Designing an antibody against an NTF2 family protein from Miniimonas

This site asks a binder to cover greasy side chains without stranding the charged ones beside them. On the target, a nuclear transport factor 2 family protein from Miniimonas, it spans strands where valine and leucine mingle with acidic residues, and a neighbouring helix that carries an arginine.

Target sequence: MIEPSGTASLHEAESAFQVAFRTGDVVALEEILHPDVRYVGPDGITVDRAADLAARRSGVLVLDEVVELDREVQVFGPVGVSRVLLHLAGSVSGQPIDATLIYTRTWQWVEGRWIVVAAHASLGAVGSQVQAA

Starting antibody Fv: VH: QVQLVQSGSEVKKPGASVTVSCKASGYQFENPLIHWVRQAPGQGLEWIGWIYDDDRKRNYGQKFEDRVSMTRETSISTAYMELRSLRSDDTAVYYCLTKEYTPGSRRVYWGQGTLVTVSS VL: DIQMTQSPSTLSASVGDRVTITCRASQTIYDFLAWYQQKPGKAPNILIYKASNLHNGVPARFSGGGSGTEFTLTISGLQPDDFATYYCQQYLEYPYTFGQGTKVEIK

Predicted structure:
Amino acid sequence: MIEPSGTASLHEAESAFQVAFRTGDVVALEEILHPDVRYVGPDGITVDRAADLAARRSGVLVLDEVVELDREVQVFGPVGVSRVLLHLAGSVSGQPIDATLIYTRTWQWVEGRWIVVAAHASLGAVGSQVQAA
Amino acid sequence: QVQLVQSGSEVKKPGASVTVSCKASGYQFENPLIHWVRQAPGQGLEWIGWIYDDDRKRNYGQKFEDRVSMTRETSISTAYMELRSLRSDDTAVYYCLTKEYTPGSRRVYWGQGTLVTVSS
Amino acid sequence: DIQMTQSPSTLSASVGDRVTITCRASQTIYDFLAWYQQKPGKAPNILIYKASNLHNGVPARFSGGGSGTEFTLTISGLQPDDFATYYCQQYLEYPYTFGQGTKVEIK
């Protein structure tokens, strides 16, 4: 099979996204995120790609640590779903964050690669607390 | 002040197992990750893995994956690392550590270390 | 695994000297690098995180620099308390890996 849209390739795509995510690599993020992607955070606020990239470029969102605690992927033909439990430390607009979140990402296989078309985050496992001032 | 207090030194024979404990005091045991690191005599540091919670979330270095088990008892603020099938090159000081991110600072707390000696 | 290489392995210096320790990663780790100080018989203490951020309570004579694959720790005005072994550590990906250490000795 020369079109590896299976579980292994989705694991590779998720891993590449996480490197870009934790390092704030906006060039890589722009290539992986669909132009019309919507991310809904644990506060229920929707963020589009332009806003996400702008927050990273400007230093509004800075991640000091991102630790993957768990991962599950599922592939449904050209559609993939990844669920990851992440521990995040860093800052948003100068305010510290230290939280554990579950991210669900929906992926689409397009022209030989996986791209993220939707994402949602919710509060994670026991002991996950968002530090707010 | 946060302290991580580890169990005392151990002398073991090859093929045995050892369990090192790490008890947190001076704060609630709320940090989700406990890391384990070892240092052979006169050598550098080697990361073993981490444990997140009481249940099943762990990440072990591939070198240790078949021989290490990490557990936690959150109710008594204690983490455990078991290393099985000991060899002489497992002789080392074993450390637990945790990280805490608070407003305006990041803190890293290390246990005092536990010497494990593996000899015939 | 990402290999971390420190140089020099041993450095002889006098109180008041400026010393620089170098750490090289086998692939980019961006700025995901920490520096630790360890004295004999003690656990390591963190000095620097995120390549250049001074950990709370660490004297201002310590500074970190670099990104990507090349990093430095500089001690400006070496003090008696600074004679120790120093380690760099990458924390971009597992397994976390350390440099082999640099022992700073009194001349």

The structures and binding effects here are all computed, not measured, and may be mistaken. H: and L: mark the antibody's heavy and light chains, each numbered sequentially, and residues without a prefix belong to the target. Each step is compared with the baseline, the best design so far. The first baseline is the starting design, which the model cannot place reliably on the target.

Step 1 puts leucine in place of H:Tyr52, glutamine in place of H:Tyr101, tyrosine in place of L:Phe32 and glutamate in place of L:Tyr94. Predicted binding is weaker. Neither design has a dependable pose, so contacts cannot explain the difference.

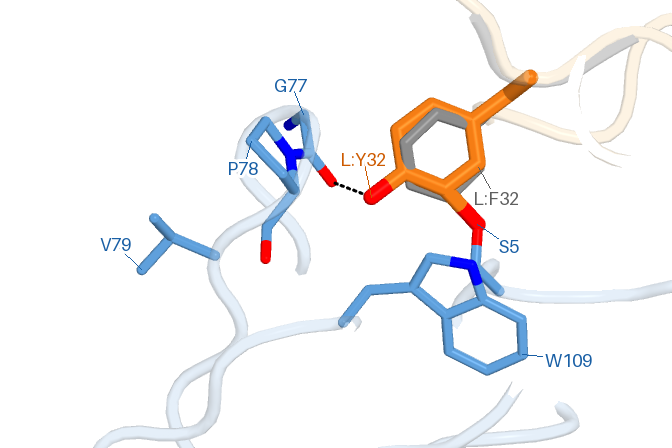
Tyrosine in place of L:Phe32 near Pro78, Val79 and Trp109, with the old binder laid onto the new pose, the old side chain gray, the new one orange and target residues blue. Each close-up shows one of several predicted models, with close polar atoms joined by dashes; only those that persist from model to model count as bonds in the text.

Step 2, tyrosine in place of H:Lys57 in CDR-H2, is predicted to improve binding. A credible pose appears, with the new ring lying against Leu69, Asp70, Leu85 and Val126. A broad aromatic face probably covers this largely hydrophobic patch better than a flexible, charged lysine. This design becomes the baseline.

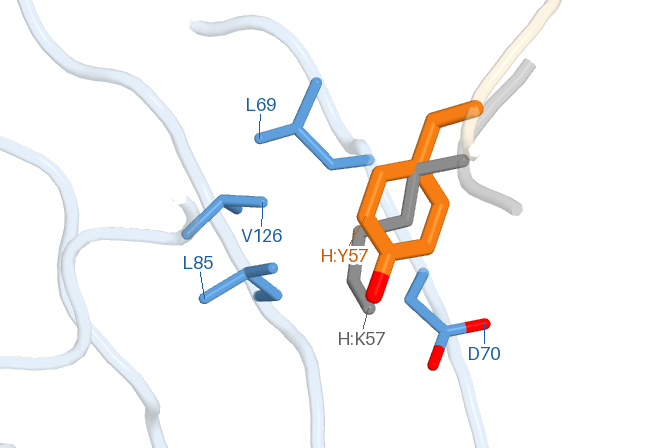
Tyrosine in place of H:Lys57, with Leu69, Asp70, Leu85 and Val126.

In step 3, CDR-H3 takes methionine in place of H:Tyr101 and asparagine in place of H:Arg106, and predicted affinity falls. The tyrosine hydrogen-bonds to Glu65 and packs against it and Ala89, whereas methionine only brushes Asp98. H:106 grazes Asp64 either way. Losing the tyrosine's contacts is the likelier cause, though neither edit is tested alone.

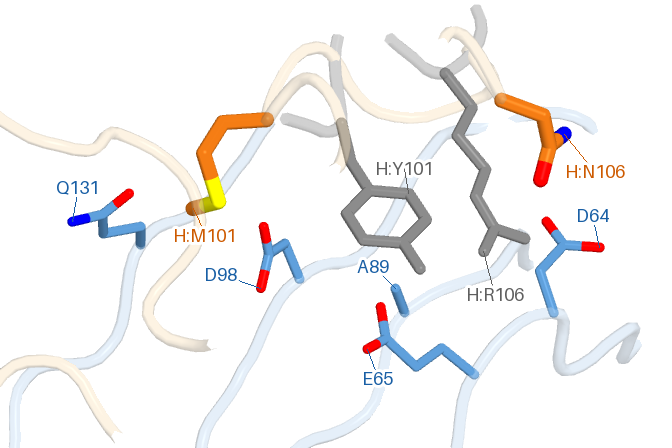
Methionine in place of H:Tyr101 and asparagine in place of H:Arg106, with Asp64, Glu65, Ala89 and Asp98.

With isoleucine in place of H:Tyr57 and aspartate in place of L:Phe32, step 4 is far less likely to bind, by the model. One ring covers the Leu69 patch and the other rests on Arg22 and Thr23 in the helix. Without them no reliable pose remains, even though aspartate could in principle pair with Arg22.

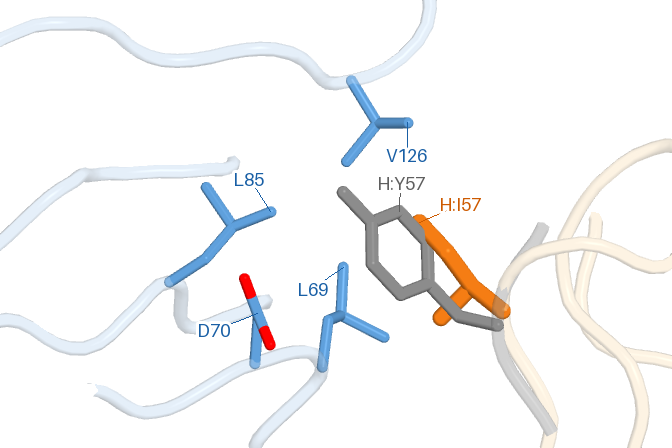
Isoleucine in place of H:Tyr57, laid onto the earlier pose, with Leu69, Asp70, Leu85 and Val126.

Step 5 has proline in place of H:Tyr57 and leucine in place of L:Tyr30. Predicted affinity falls sharply, and the pose becomes uncertain. In the baseline, L:Tyr30 lies against Val19, Thr23 and Asp25 and hydrogen-bonds to that aspartate, which a leucine side chain cannot do. Proline offers little surface to the Leu69 patch and may also bend the loop.

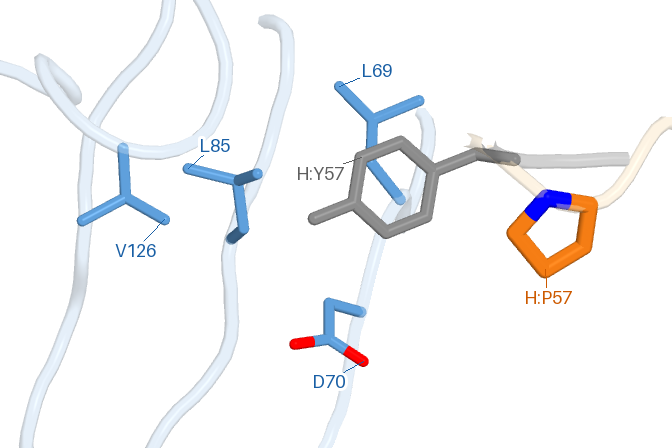
Proline in place of H:Tyr57, with Leu69, Asp70, Leu85 and Val126.

Leucine in place of L:Phe32, alone in step 6, is predicted to impair binding. Leucine keeps the contact with Thr23 but loses Arg22. Hydrophobicity alone seems insufficient here, perhaps because a flat ring fits better along an arginine side chain.

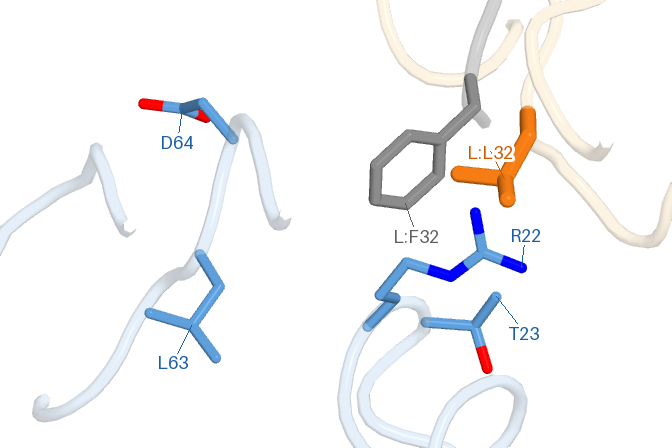
Leucine in place of L:Phe32, with Arg22, Thr23, Leu63 and Asp64.

Step 7 brings histidine in place of H:Tyr52 and tyrosine in place of L:Phe32. Predicted binding is much weaker, with no trustworthy pose. Histidine is smaller and more polar than the ring that packs on Leu69 and Val126, and the added hydroxyl at L:32 may fit poorly by the helix. Either could be responsible.

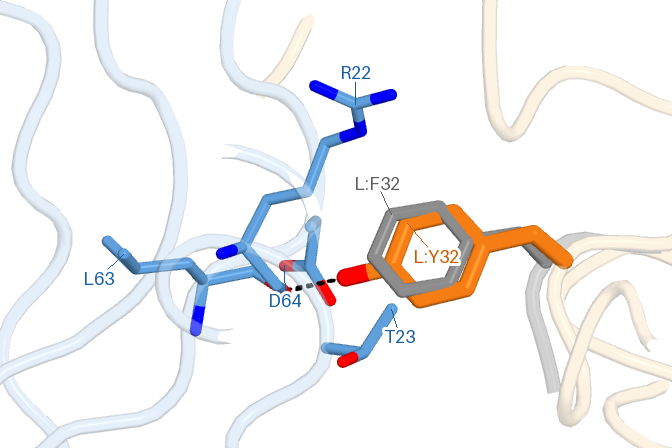
Tyrosine in place of L:Phe32, with Arg22, Thr23, Leu63 and Asp64.

Step 8 combines histidine in place of H:Pro32, isoleucine in place of H:Tyr57, histidine in place of H:Pro103 and arginine in place of L:Tyr91. The design is less likely to bind, by the model, and has no settled pose. In the baseline, H:Pro32 makes no lasting contact, H:Pro103 rests on Pro96 and L:Tyr91 skims Asp64. The largest contact at stake is that of H:Tyr57, but the edits cannot be separated.

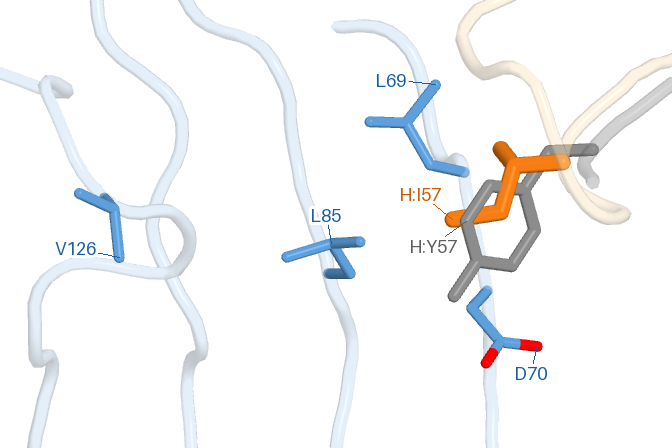
Isoleucine in place of H:Tyr57, with Leu69, Asp70, Leu85 and Val126.

In step 9, lysine in place of L:Tyr91 is predicted to impair binding severely. The model can no longer place the antibody, although the tyrosine only grazes Asp64 and a positive charge might seem to suit that acid. So slight a contact does not explain the loss; the ring may support the surrounding loops.

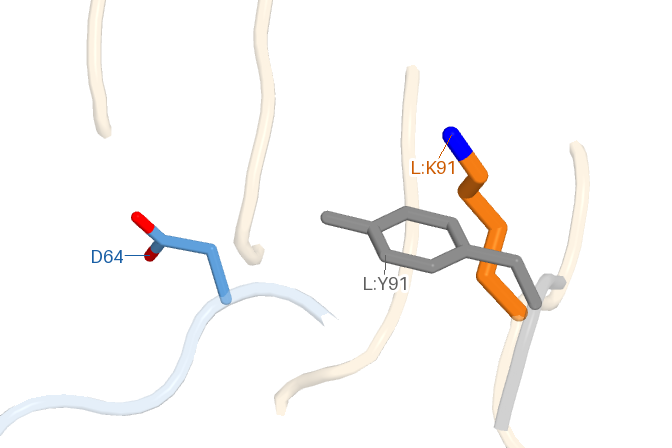
Lysine in place of L:Tyr91, with Asp64.

Step 10 puts glycine in place of H:Tyr52, and predicted affinity falls steeply. The side chain that packs on Leu69 and Val126 is gone, and so is any reliable pose. This single edit suggests that the hydrophobic patch needs H:52 as well as H:57, though glycine may also loosen the loop.

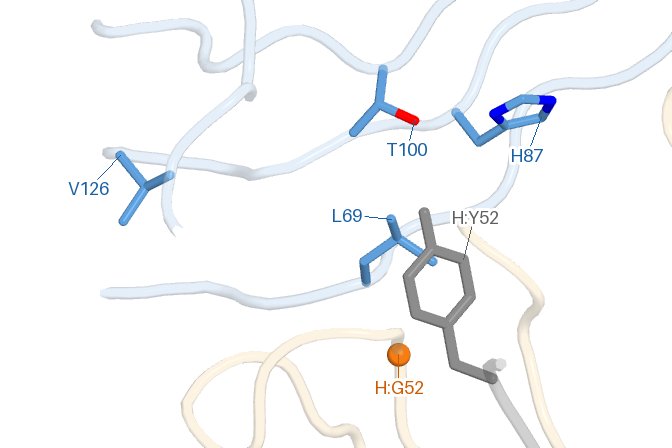
Glycine in place of H:Tyr52, with Leu69, His87, Thr100 and Val126.

With isoleucine in place of H:Asp54 and threonine in place of L:Tyr30 in step 11, predicted binding is far weaker. The pose is again undefined. H:Asp54 has no persistent contact to lose, so suspicion falls on threonine, which is probably too short to span Val19, Thr23 and Asp25.

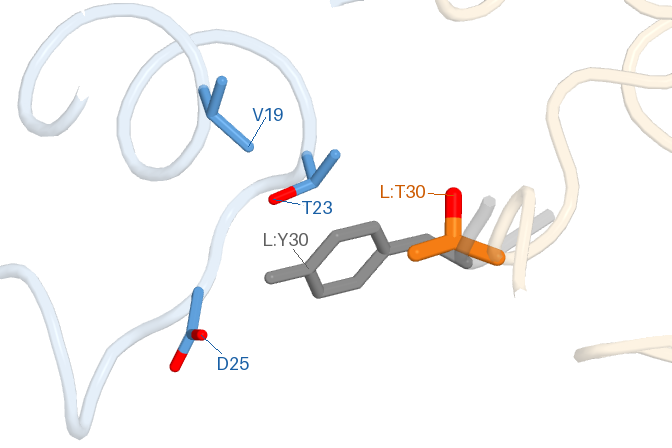
Threonine in place of L:Tyr30, with Val19, Thr23 and Asp25.

Step 12 pairs histidine in place of H:Pro32 with glycine in place of H:Asp55. Predicted affinity rises. Histidine lightly touches Asp98, where proline makes no stable contact, and H:55 stays clear of the target. These contacts explain little, but removing a negative charge facing an acidic site may help. Both edits enter the baseline.

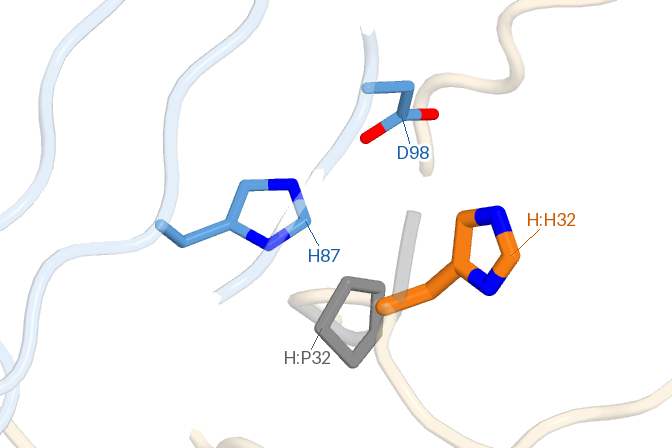
Histidine in place of H:Pro32, with His87 and Asp98.

Threonine in place of H:Glu30, in step 13, leaves predicted binding about the same. Neither residue holds a contact with the target, and the baseline stays as it is.

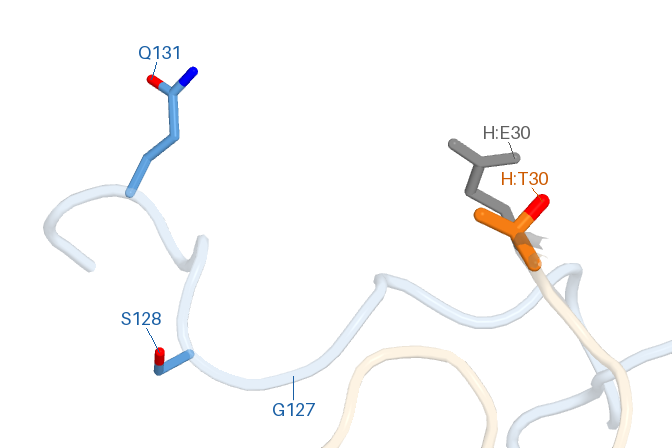
Threonine in place of H:Glu30, with Gly127, Ser128 and Gln131.

Step 14 puts glycine in place of H:Asp54, arginine in place of H:Pro103 and phenylalanine in place of L:Leu92. Predicted binding is stronger. Phenylalanine keeps leucine's packing and backbone hydrogen bond with Arg22, and its larger surface also reaches Val19. H:54 still makes no lasting contact, and H:103 still only skims Pro96. The pose shifts, so that H:Arg106 forms a salt bridge with Glu65, H:Tyr101 makes a backbone hydrogen bond to Asp98, and L:Tyr49 packs against Asp64. The gain belongs to the set, and all three edits are carried forward.

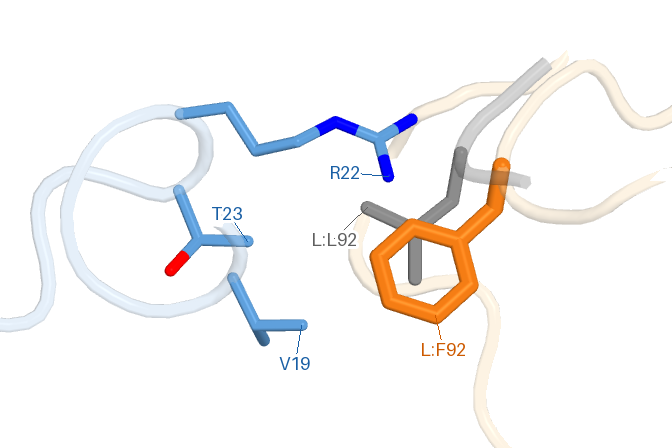
Phenylalanine in place of L:Leu92, with Val19, Arg22 and Thr23.

In step 15, threonine in place of H:Arg58 leaves predicted affinity essentially unchanged. Unlike its neighbour H:Tyr57, this position engages the target with neither side chain. The edit is not kept.

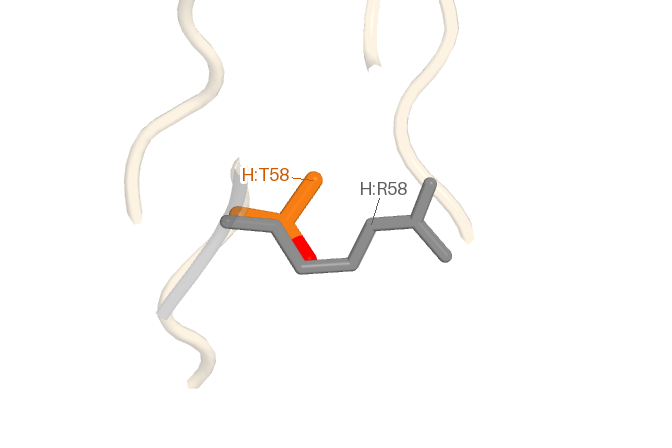
Threonine in place of H:Arg58, with no target residue close enough to draw.

Step 16 has threonine in place of both H:Glu30 and H:Arg58, proline in place of H:Asp53 and proline in place of L:Tyr94. The design is more likely to bind, by the model. None of the new residues makes a steady contact, and L:94 gives up a faint touch on Val67, but L:Tyr91 now packs against Glu65. Since each threonine is neutral alone, the prolines may be helping by shaping their loops or removing another acid, though neither is isolated. All four edits join the baseline.

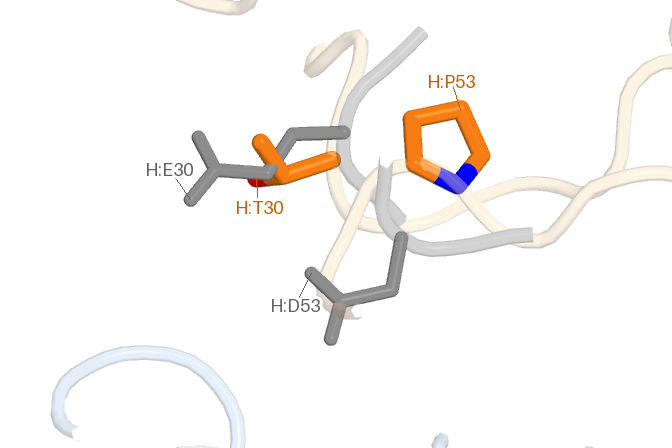
Proline in place of H:Asp53 and threonine in place of H:Glu30, with no target residue close enough to draw.

Step 17 puts isoleucine in place of H:Tyr52, serine in place of H:Gly54, histidine in place of H:Tyr57 and threonine in place of L:Tyr96. Predicted affinity falls a long way. Isoleucine keeps Leu69 but loses the packing and hydrogen bond with Thr100, while histidine keeps Leu69 and Asp70 but misses Leu85. Serine just brushes Val130, and L:96 loses its light contact with Val67. Thinner coverage of the strands is the most plausible cause.

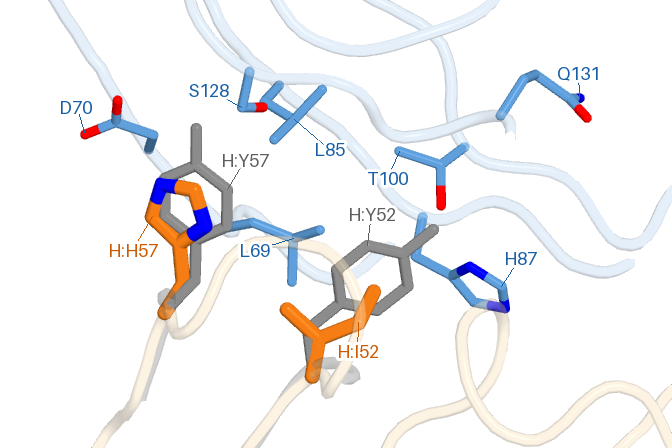
Histidine in place of H:Tyr57 and isoleucine in place of H:Tyr52, with Leu69, Asp70, Leu85 and Thr100.

The best design overall comes from step 16 and holds the edits of steps 2, 12, 14 and 16. Its predicted binding is much stronger than that of the start, and the model is confident of its interface.

Final antibody Fv: VH: QVQLVQSGSEVKKPGASVTVSCKASGYQFTNHLIHWVRQAPGQGLEWIGWIYPGGRYTNYGQKFEDRVSMTRETSISTAYMELRSLRSDDTAVYYCLTKEYTRGSRRVYWGQGTLVTVSS VL: DIQMTQSPSTLSASVGDRVTITCRASQTIYDFLAWYQQKPGKAPNILIYKASNLHNGVPARFSGGGSGTEFTLTISGLQPDDFATYYCQQYFEPPYTFGQGTKVEIK

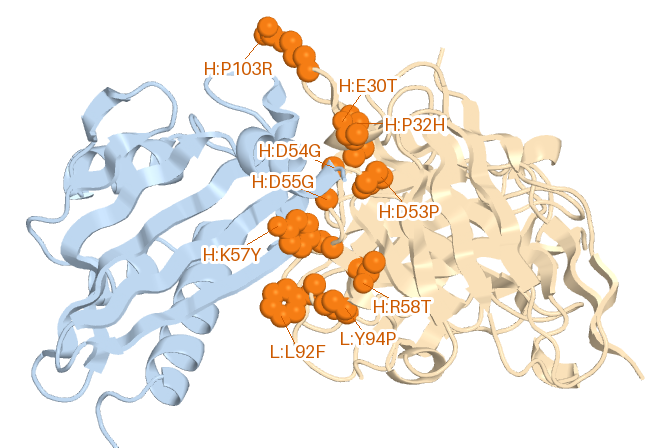
The final complex, with the target pale blue, the binder pale orange and side chains that differ from the start as orange spheres.

On the target's strands, the predictions favor broad aromatic cover. H:Tyr57 lies over Leu69, Asp70 and Leu85, H:Tyr52 meets Leu69 and hydrogen-bonds to Thr100, and H:Trp50 and H:Leu33 cover Val67. On the helix they favor rings too, with L:Tyr30 on Val19 and Thr23, L:Phe32 on Arg22, and L:Phe92 on Val19 and Arg22.

The acids between these patches take positive or hydrogen-bonding partners in the model. H:Lys99 and H:Arg106 form salt bridges with Glu65, while H:His32 and H:Tyr101 hydrogen-bond to Asp98. L:Tyr49 and L:Lys50 flank Asp64, with the lysine also bonding to the backbone of Leu63.

The predictions argue against trading the contact rings for smaller or aliphatic side chains, and against a positive charge in place of L:Tyr91, however acidic its surroundings. They tolerate threonine at H:30 and H:58, and they favor designs with glycine or proline replacing the aspartates at H:53 to H:55, although those edits are only tested alongside others.